Interviewer: The target is the protein-tyrosine-phosphatase-like N-terminal domain-containing protein from Serinicoccus.

Target sequence: MSVTAPAAVTAVVDELVTVFEGVFTRAEVAFVVEDSWQDLQSHSRTPHFLTALLRKDARDRLTQMAHYRGLR

Starting nanobody, numbered sequentially along the chain: EVQLVESGGGLVQPGGSLRLSCAASGFIVWRGPPSWVRQAPGKGLEWIGRIYHEPFPLYNPSLKSLVTISRDNSKNTLYLQMNSLRAEDTATYYCARPTYHHENVQDLHNIWGQGTTVTVSS

Co-folded model of the target and the binder:
Amino acid sequence: MSVTAPAAVTAVVDELVTVFEGVFTRAEVAFVVEDSWQDLQSHSRTPHFLTALLRKDARDRLTQMAHYRGLR
Amino acid sequence: EVQLVESGGGLVQPGGSLRLSCAASGFIVWRGPPSWVRQAPGKGLEWIGRIYHEPFPLYNPSLKSLVTISRDNSKNTLYLQMNSLRAEDTATYYCARPTYHHENVQDLHNIWGQGTTVTVSS
């Protein structure tokens, strides 16, 4: 059980929903953020920075997904 | 100057595996890694993933169980390992690198390879 997972995930989802307004739904953003959280828990040895890493990882994934969806 | 060349595509049976390569020249892949992207016939582009944190790749979550991205820095080459392939994974696979430093880069500003075609059929 993660000590801070629900709060960190919720905070990042709230932020990124705003960043990607009109591009992704809240459900789509949450799916990516939750997946990024699971990946970081599997690989990170430094829990004090997990929220910052979560935000960077999730934002990069959503940015790449949006970028290529807009191309034809 | 800057080039990306994909290779390793071909015909494979369902359930099979395939490793694609993206050889880069004109830039160093570990300082500005390209993404793997695919396009199935008649469909739009789908981002697969990229190495964002060394050594940890970031994946499109819907595809991460299918793929593994890796890098060989001595060869300036990215790899895409695909396992348990299905007919729906039939597509042209590209590596692509944005040429601008902001999040809203248009595809007209990407550096693309020519792609390598993977066909999954029995």

Designer: All structures and binding effects here are computed predictions, not measurements.

Interviewer: Before I order the nanobody swap L58D, does it hurt binding?

Designer: Yes, predicted binding suffers. Leu58, in CDR2, rests against the target's Asp57, Asp60 and Arg61, whereas the aspartate variant has no reliable pose. A negative charge beside those acids is probably unwelcome.

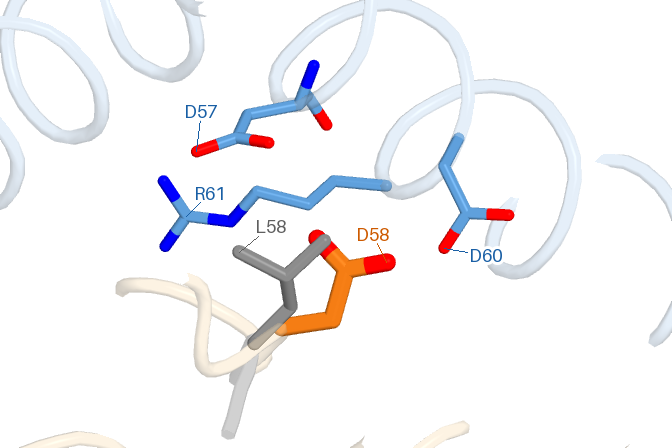
L58D overlaid on the earlier pose, with the old side chain gray, the new one orange, and target Asp57, Asp60 and Arg61 blue. In every panel, a dashed line is a polar contact in that particular model; the discussion ignores those that don't recur across predictions.

Interviewer: Does Y59W give the target a stronger partner?

Designer: No, a weaker one is predicted. Tyr59, in CDR2, makes a backbone hydrogen bond to target Arg61. With tryptophan the binder's placement becomes uncertain, perhaps because the larger ring disturbs that backbone.

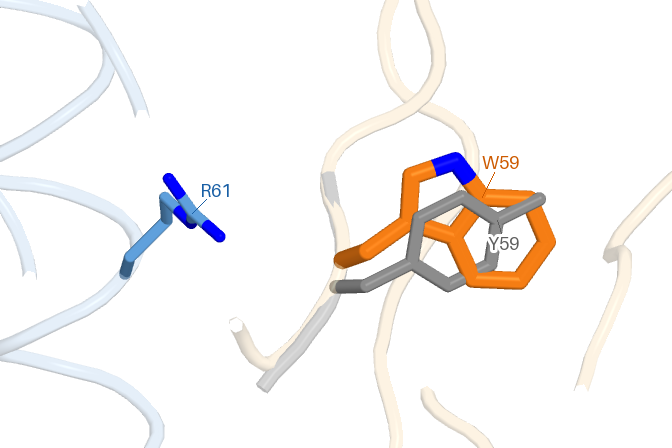
Y59W overlaid on the earlier pose, beside target Arg61.

Interviewer: Is the E54R variant a stronger binder?

Designer: Yes, it is predicted to be far stronger, and it becomes the current lead. Glu54, in CDR2, has no stable contact, while arginine lies against the target's Leu53 and forms a salt bridge with its Asp57. The binder's His53 also gains contact with target Lys56. Turning a like charge into an opposite one near Asp57 likely explains the gain.

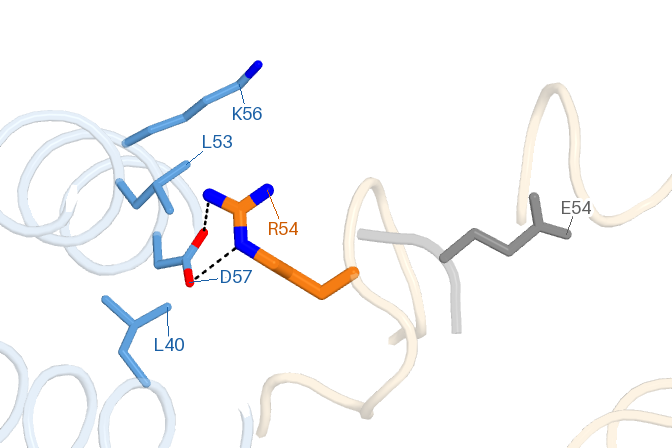
E54R with target Leu40, Leu53, Lys56 and Asp57.

Interviewer: Would adding V105I hurt binding?

Designer: No, it is essentially neutral in the model, so valine stays. Val105, in CDR3, touches target Thr63, while isoleucine holds no lasting contact. Elsewhere, binder Arg54 gains a hydrogen bond to the backbone of target Leu53.

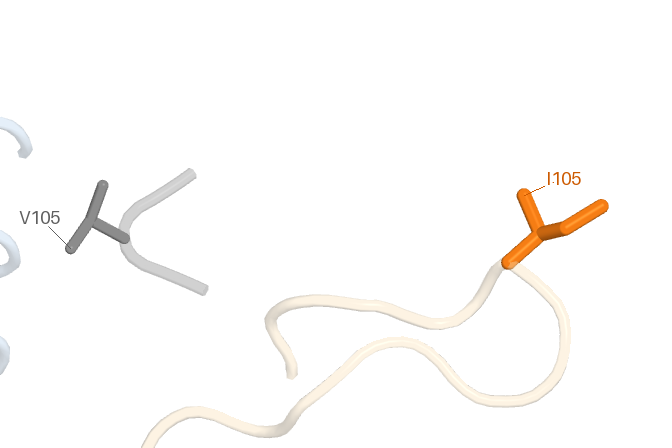
V105I, with the old binder overlaid on the new pose and no target residue close enough to draw.

Interviewer: Could you check whether R50K makes a stronger partner than the current lead?

Designer: It makes a weaker one, by prediction. Arg50, in CDR2, forms a salt bridge with the target's Asp60 and leans on its Gln64. Lysine loses the bridge and only grazes Gln64, and the binder's His53 and Arg54 lose packing too. Positive charge alone seems insufficient without arginine's reach and forked tip.

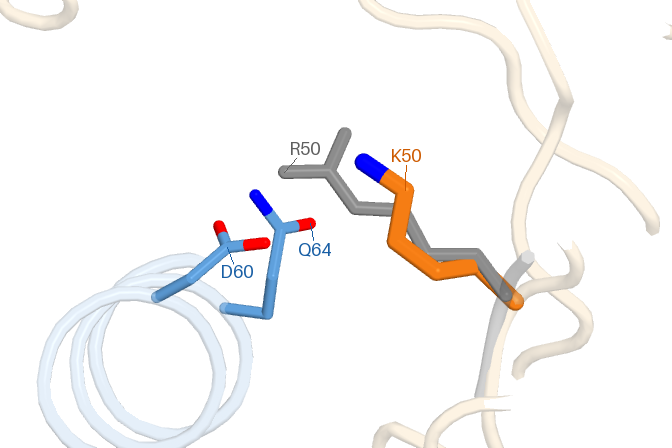
R50K with target Asp60 and Gln64.

Interviewer: Does the L58N variant bind more strongly?

Designer: No, it is modelled as weaker. Asparagine keeps contact with target Arg61 and hydrogen-bonds to Asp60, but gives up leucine's packing against Asp57. Binder Arg54 gains a salt bridge to target Asp39 while leaving Leu53. The new polar contacts apparently cannot make up for the lost packing.

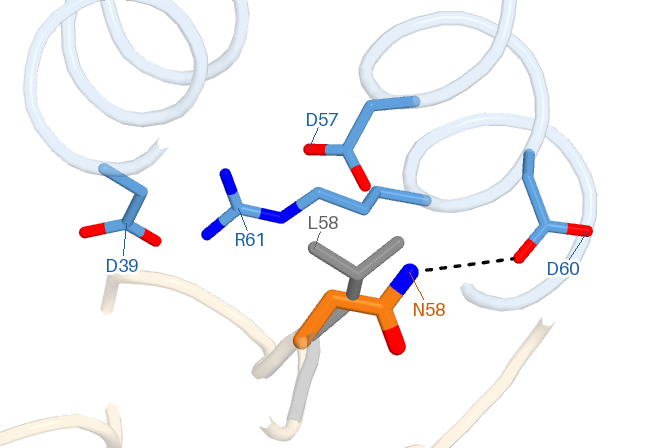
L58N with target Asp39, Asp57, Asp60 and Arg61.

Interviewer: Before L108Y goes on the order sheet, does it cost any binding?

Designer: No, predicted binding is about level, and the swap is not kept. Leu108, in CDR3, only brushes target His67. Tyrosine sits more fully against that ring, to no evident benefit.

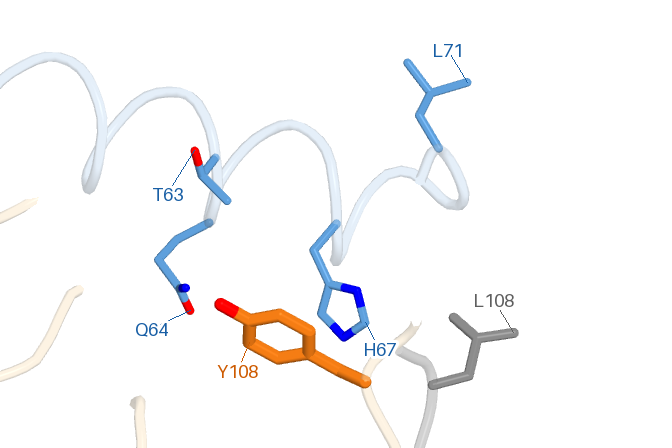
L108Y with target Thr63, Gln64, His67 and Leu71.

Interviewer: Would R50Q give the target a stronger partner?

Designer: No, a far weaker one is expected. Arginine's contacts with target Asp60 and Gln64 give way to a complex with no dependable pose. Glutamine is shorter and uncharged, so this result, like lysine's, suggests that the salt bridge matters.

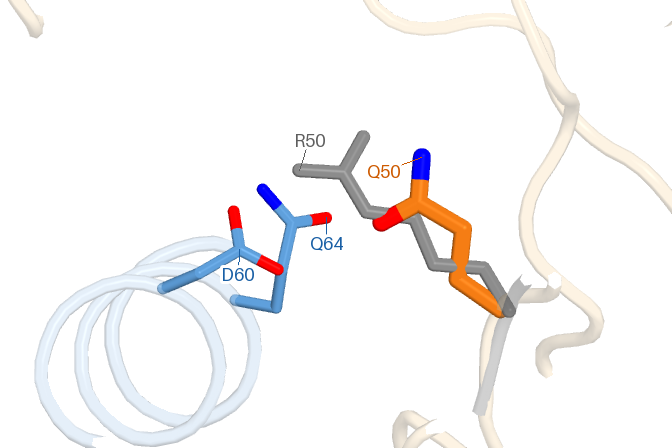
R50Q overlaid on the earlier pose, with target Asp60 and Gln64.

Interviewer: Is Y52V a stronger binder?

Designer: Yes, far stronger in the prediction, and it joins E54R in the current lead. Both tyrosine and valine only skim target Asp60, so the changes lie elsewhere in CDR2. The binder's Pro55, Phe56 and Leu58 gain packing against target His43, Leu40 and Asp60, respectively, while its His53 and Arg54 lose some. The smaller side chain may let the loop settle more snugly.

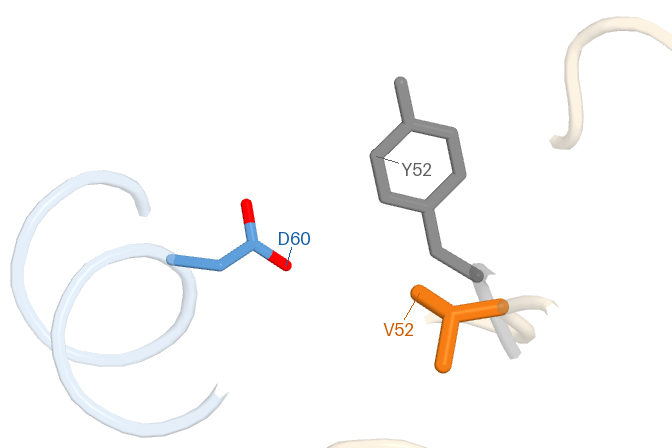
Y52V with target Asp60.

Interviewer: If I order P55K, does binding suffer?

Designer: Yes, computed binding drops. Pro55, in CDR2, sits against target His43, whereas lysine leaves it and makes only glancing contact with target Leu53. Proline's rigid ring probably supplies both packing and loop shape.

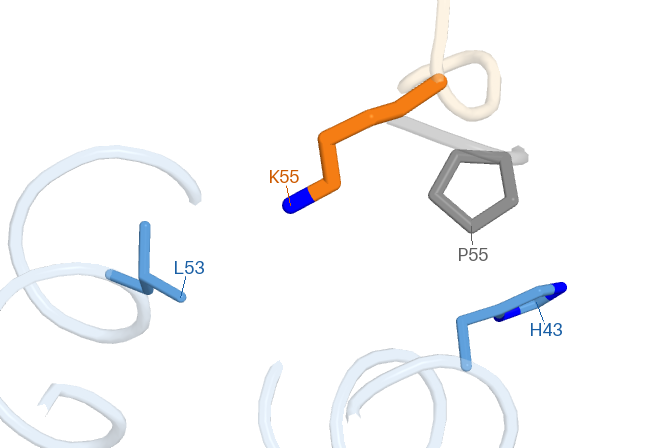
P55K with target His43 and Leu53.

Interviewer: With Val52 now in the binder, does L108Y make a stronger partner?

Designer: No, an equivalent one is predicted, so leucine stays. This time leucine rests on target His67 and tyrosine hardly reaches it. How closely this CDR3 position meets the histidine seems to matter little in either background.

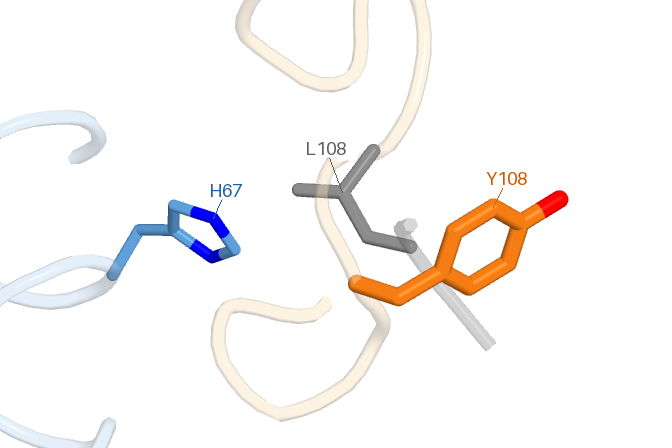
L108Y with target His67.

Interviewer: Is the Y59E variant stronger?

Designer: No, it is predicted to be far weaker, with no trustworthy pose. Tyrosine's backbone hydrogen bond to target Arg61 does not itself explain a side-chain preference. Since tryptophan also loses ground, tyrosine may be what holds this end of CDR2 in shape.

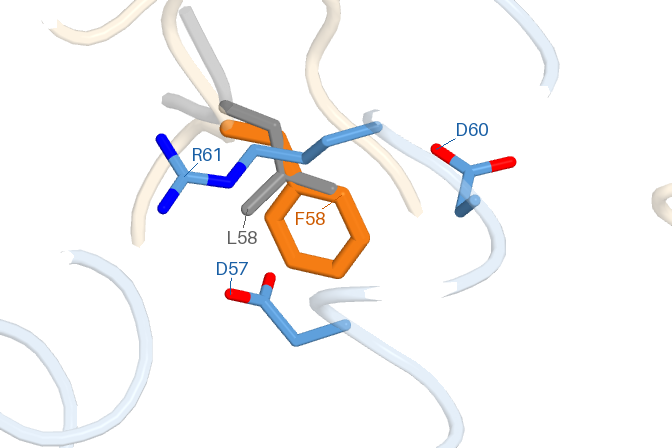
L58F with target Asp57, Asp60 and Arg61.

Interviewer: Does T99R hurt binding?

Designer: Before that comes L58F, which belongs just ahead of Y59E in the series and is compared with the same lead. Its predicted binding suffers greatly. Leucine fits against target Asp57, Asp60 and Arg61, while the phenylalanine variant finds no convincing placement. Being hydrophobic is apparently not enough when the side chain is a broad, rigid ring. Neither L58F nor Y59E is kept.

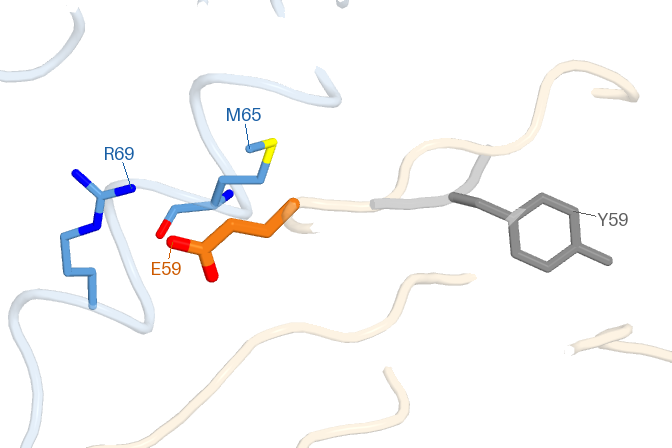
Y59E overlaid on the earlier pose, with target Met65 and Arg69.

Interviewer: Then does T99R give the target a stronger partner?

Designer: No, an equivalent one in the model, and threonine stays. Neither residue at this CDR3 position holds a steady contact with the target. Binder Ala96 loses its packing against target Tyr68, without a clear cost.

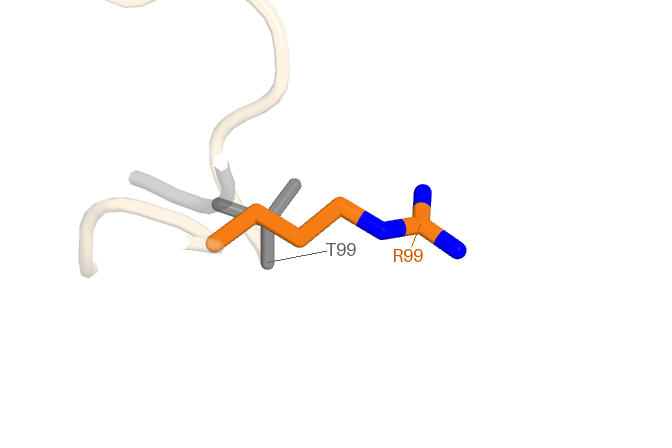
T99R, with no target residue close enough to draw.

Interviewer: Is the L58R variant a stronger binder?

Designer: No, it is computed to be far weaker. Arginine forms salt bridges with target Asp39 and Asp57, but loses leucine's contact with Asp60 and puts a positive charge beside Arg61. The binder's Arg54 also loses its bridge to target Asp57, and its Phe56 leaves target Leu40. The new arginine may be competing with Arg54 for the same acid.

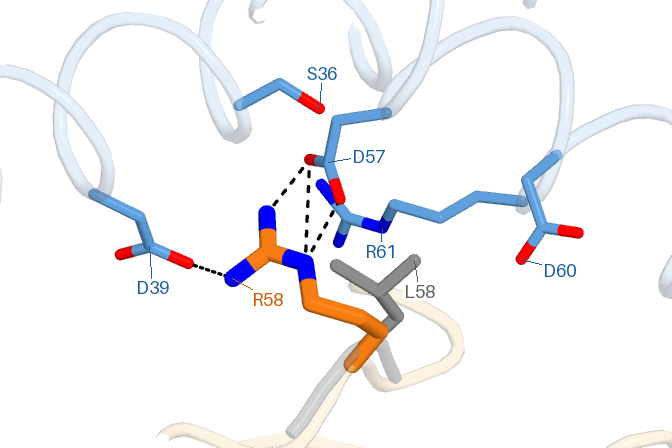
L58R with target Ser36, Asp39, Asp57, Asp60 and Arg61.

Interviewer: Before I order L58W, does it hurt binding?

Designer: Yes, predicted binding falls sharply. Tryptophan hydrogen-bonds to target Asp57 and spreads across Asp60, Arg61 and Gln64. Despite some new packing elsewhere, binder Arg50 loses its bridge to target Asp60, and the binder's Asn60 and Pro61 leave target Met65. The bulky ring probably displaces neighbors that leucine accommodates.

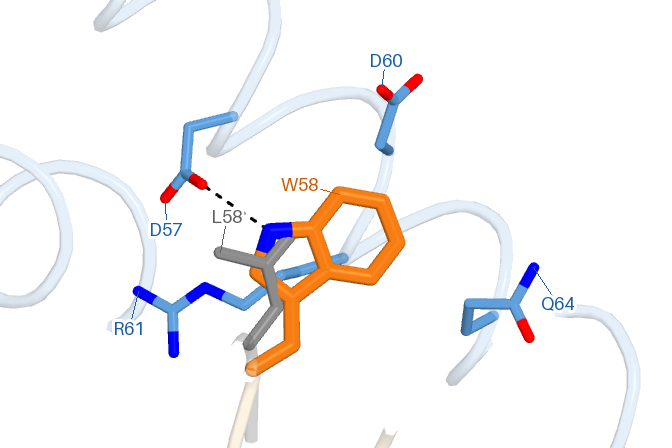
L58W with target Asp57, Asp60, Arg61 and Gln64.

Interviewer: Does R54E make a stronger partner than the current lead?

Designer: No, a far weaker one is predicted. Restoring glutamate in CDR2 removes the salt bridge to target Asp57 and leaves the position without a stable contact. Binder His53 picks up a hydrogen bond to that aspartate, but it evidently does not compensate.

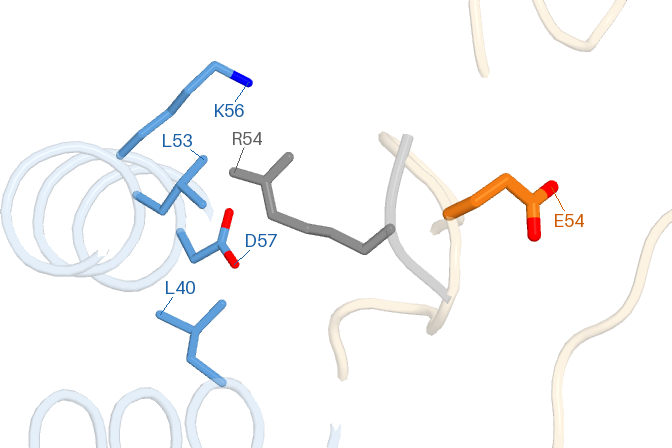
R54E with target Leu40, Leu53, Lys56 and Asp57.

Interviewer: Which design is best overall?

Designer: E54R/Y52V is predicted to bind far better than the start, with moderate confidence in its modelled interface.

Final sequence: EVQLVESGGGLVQPGGSLRLSCAASGFIVWRGPPSWVRQAPGKGLEWIGRIVHRPFPLYNPSLKSLVTISRDNSKNTLYLQMNSLRAEDTATYYCARPTYHHENVQDLHNIWGQGTTVTVSS

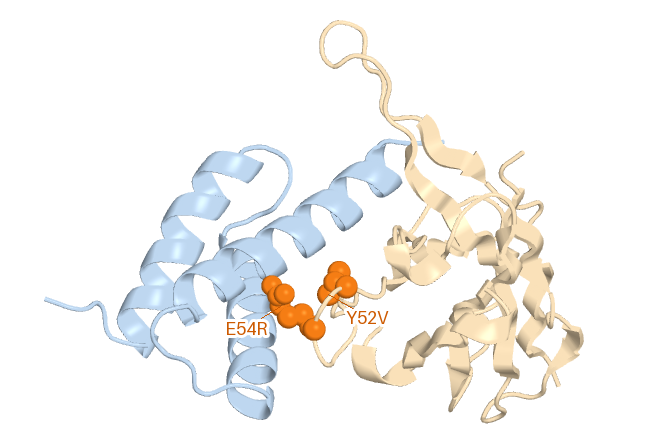
The final complex, with the target pale blue, the binder pale orange and the E54R/Y52V side chains as orange spheres.

Interviewer: What does this target want from a binder?

Designer: The predictions favor arginines at binder positions 50 and 54, paired with target Asp60 and Asp57. Around them in CDR2, they favor a small valine at 52, Pro55 against target His43, and tyrosine at 59. At 58, leucine outperforms every charged, polar or aromatic replacement tried.

In the modelled framework, the binder's Val37, Leu45, Trp47 and Trp112 surround target Tyr68, and its Lys64 pairs with target Asp35 and Asp39, though no swap tests these. The CDR3 swaps at 99, 105 and 108 change little.

The predictions argue against an acid at 54, lysine or glutamine at 50, lysine at 55, and tryptophan or glutamate at 59. They also argue against extra bulk or charge at 58, even when it brings new contacts.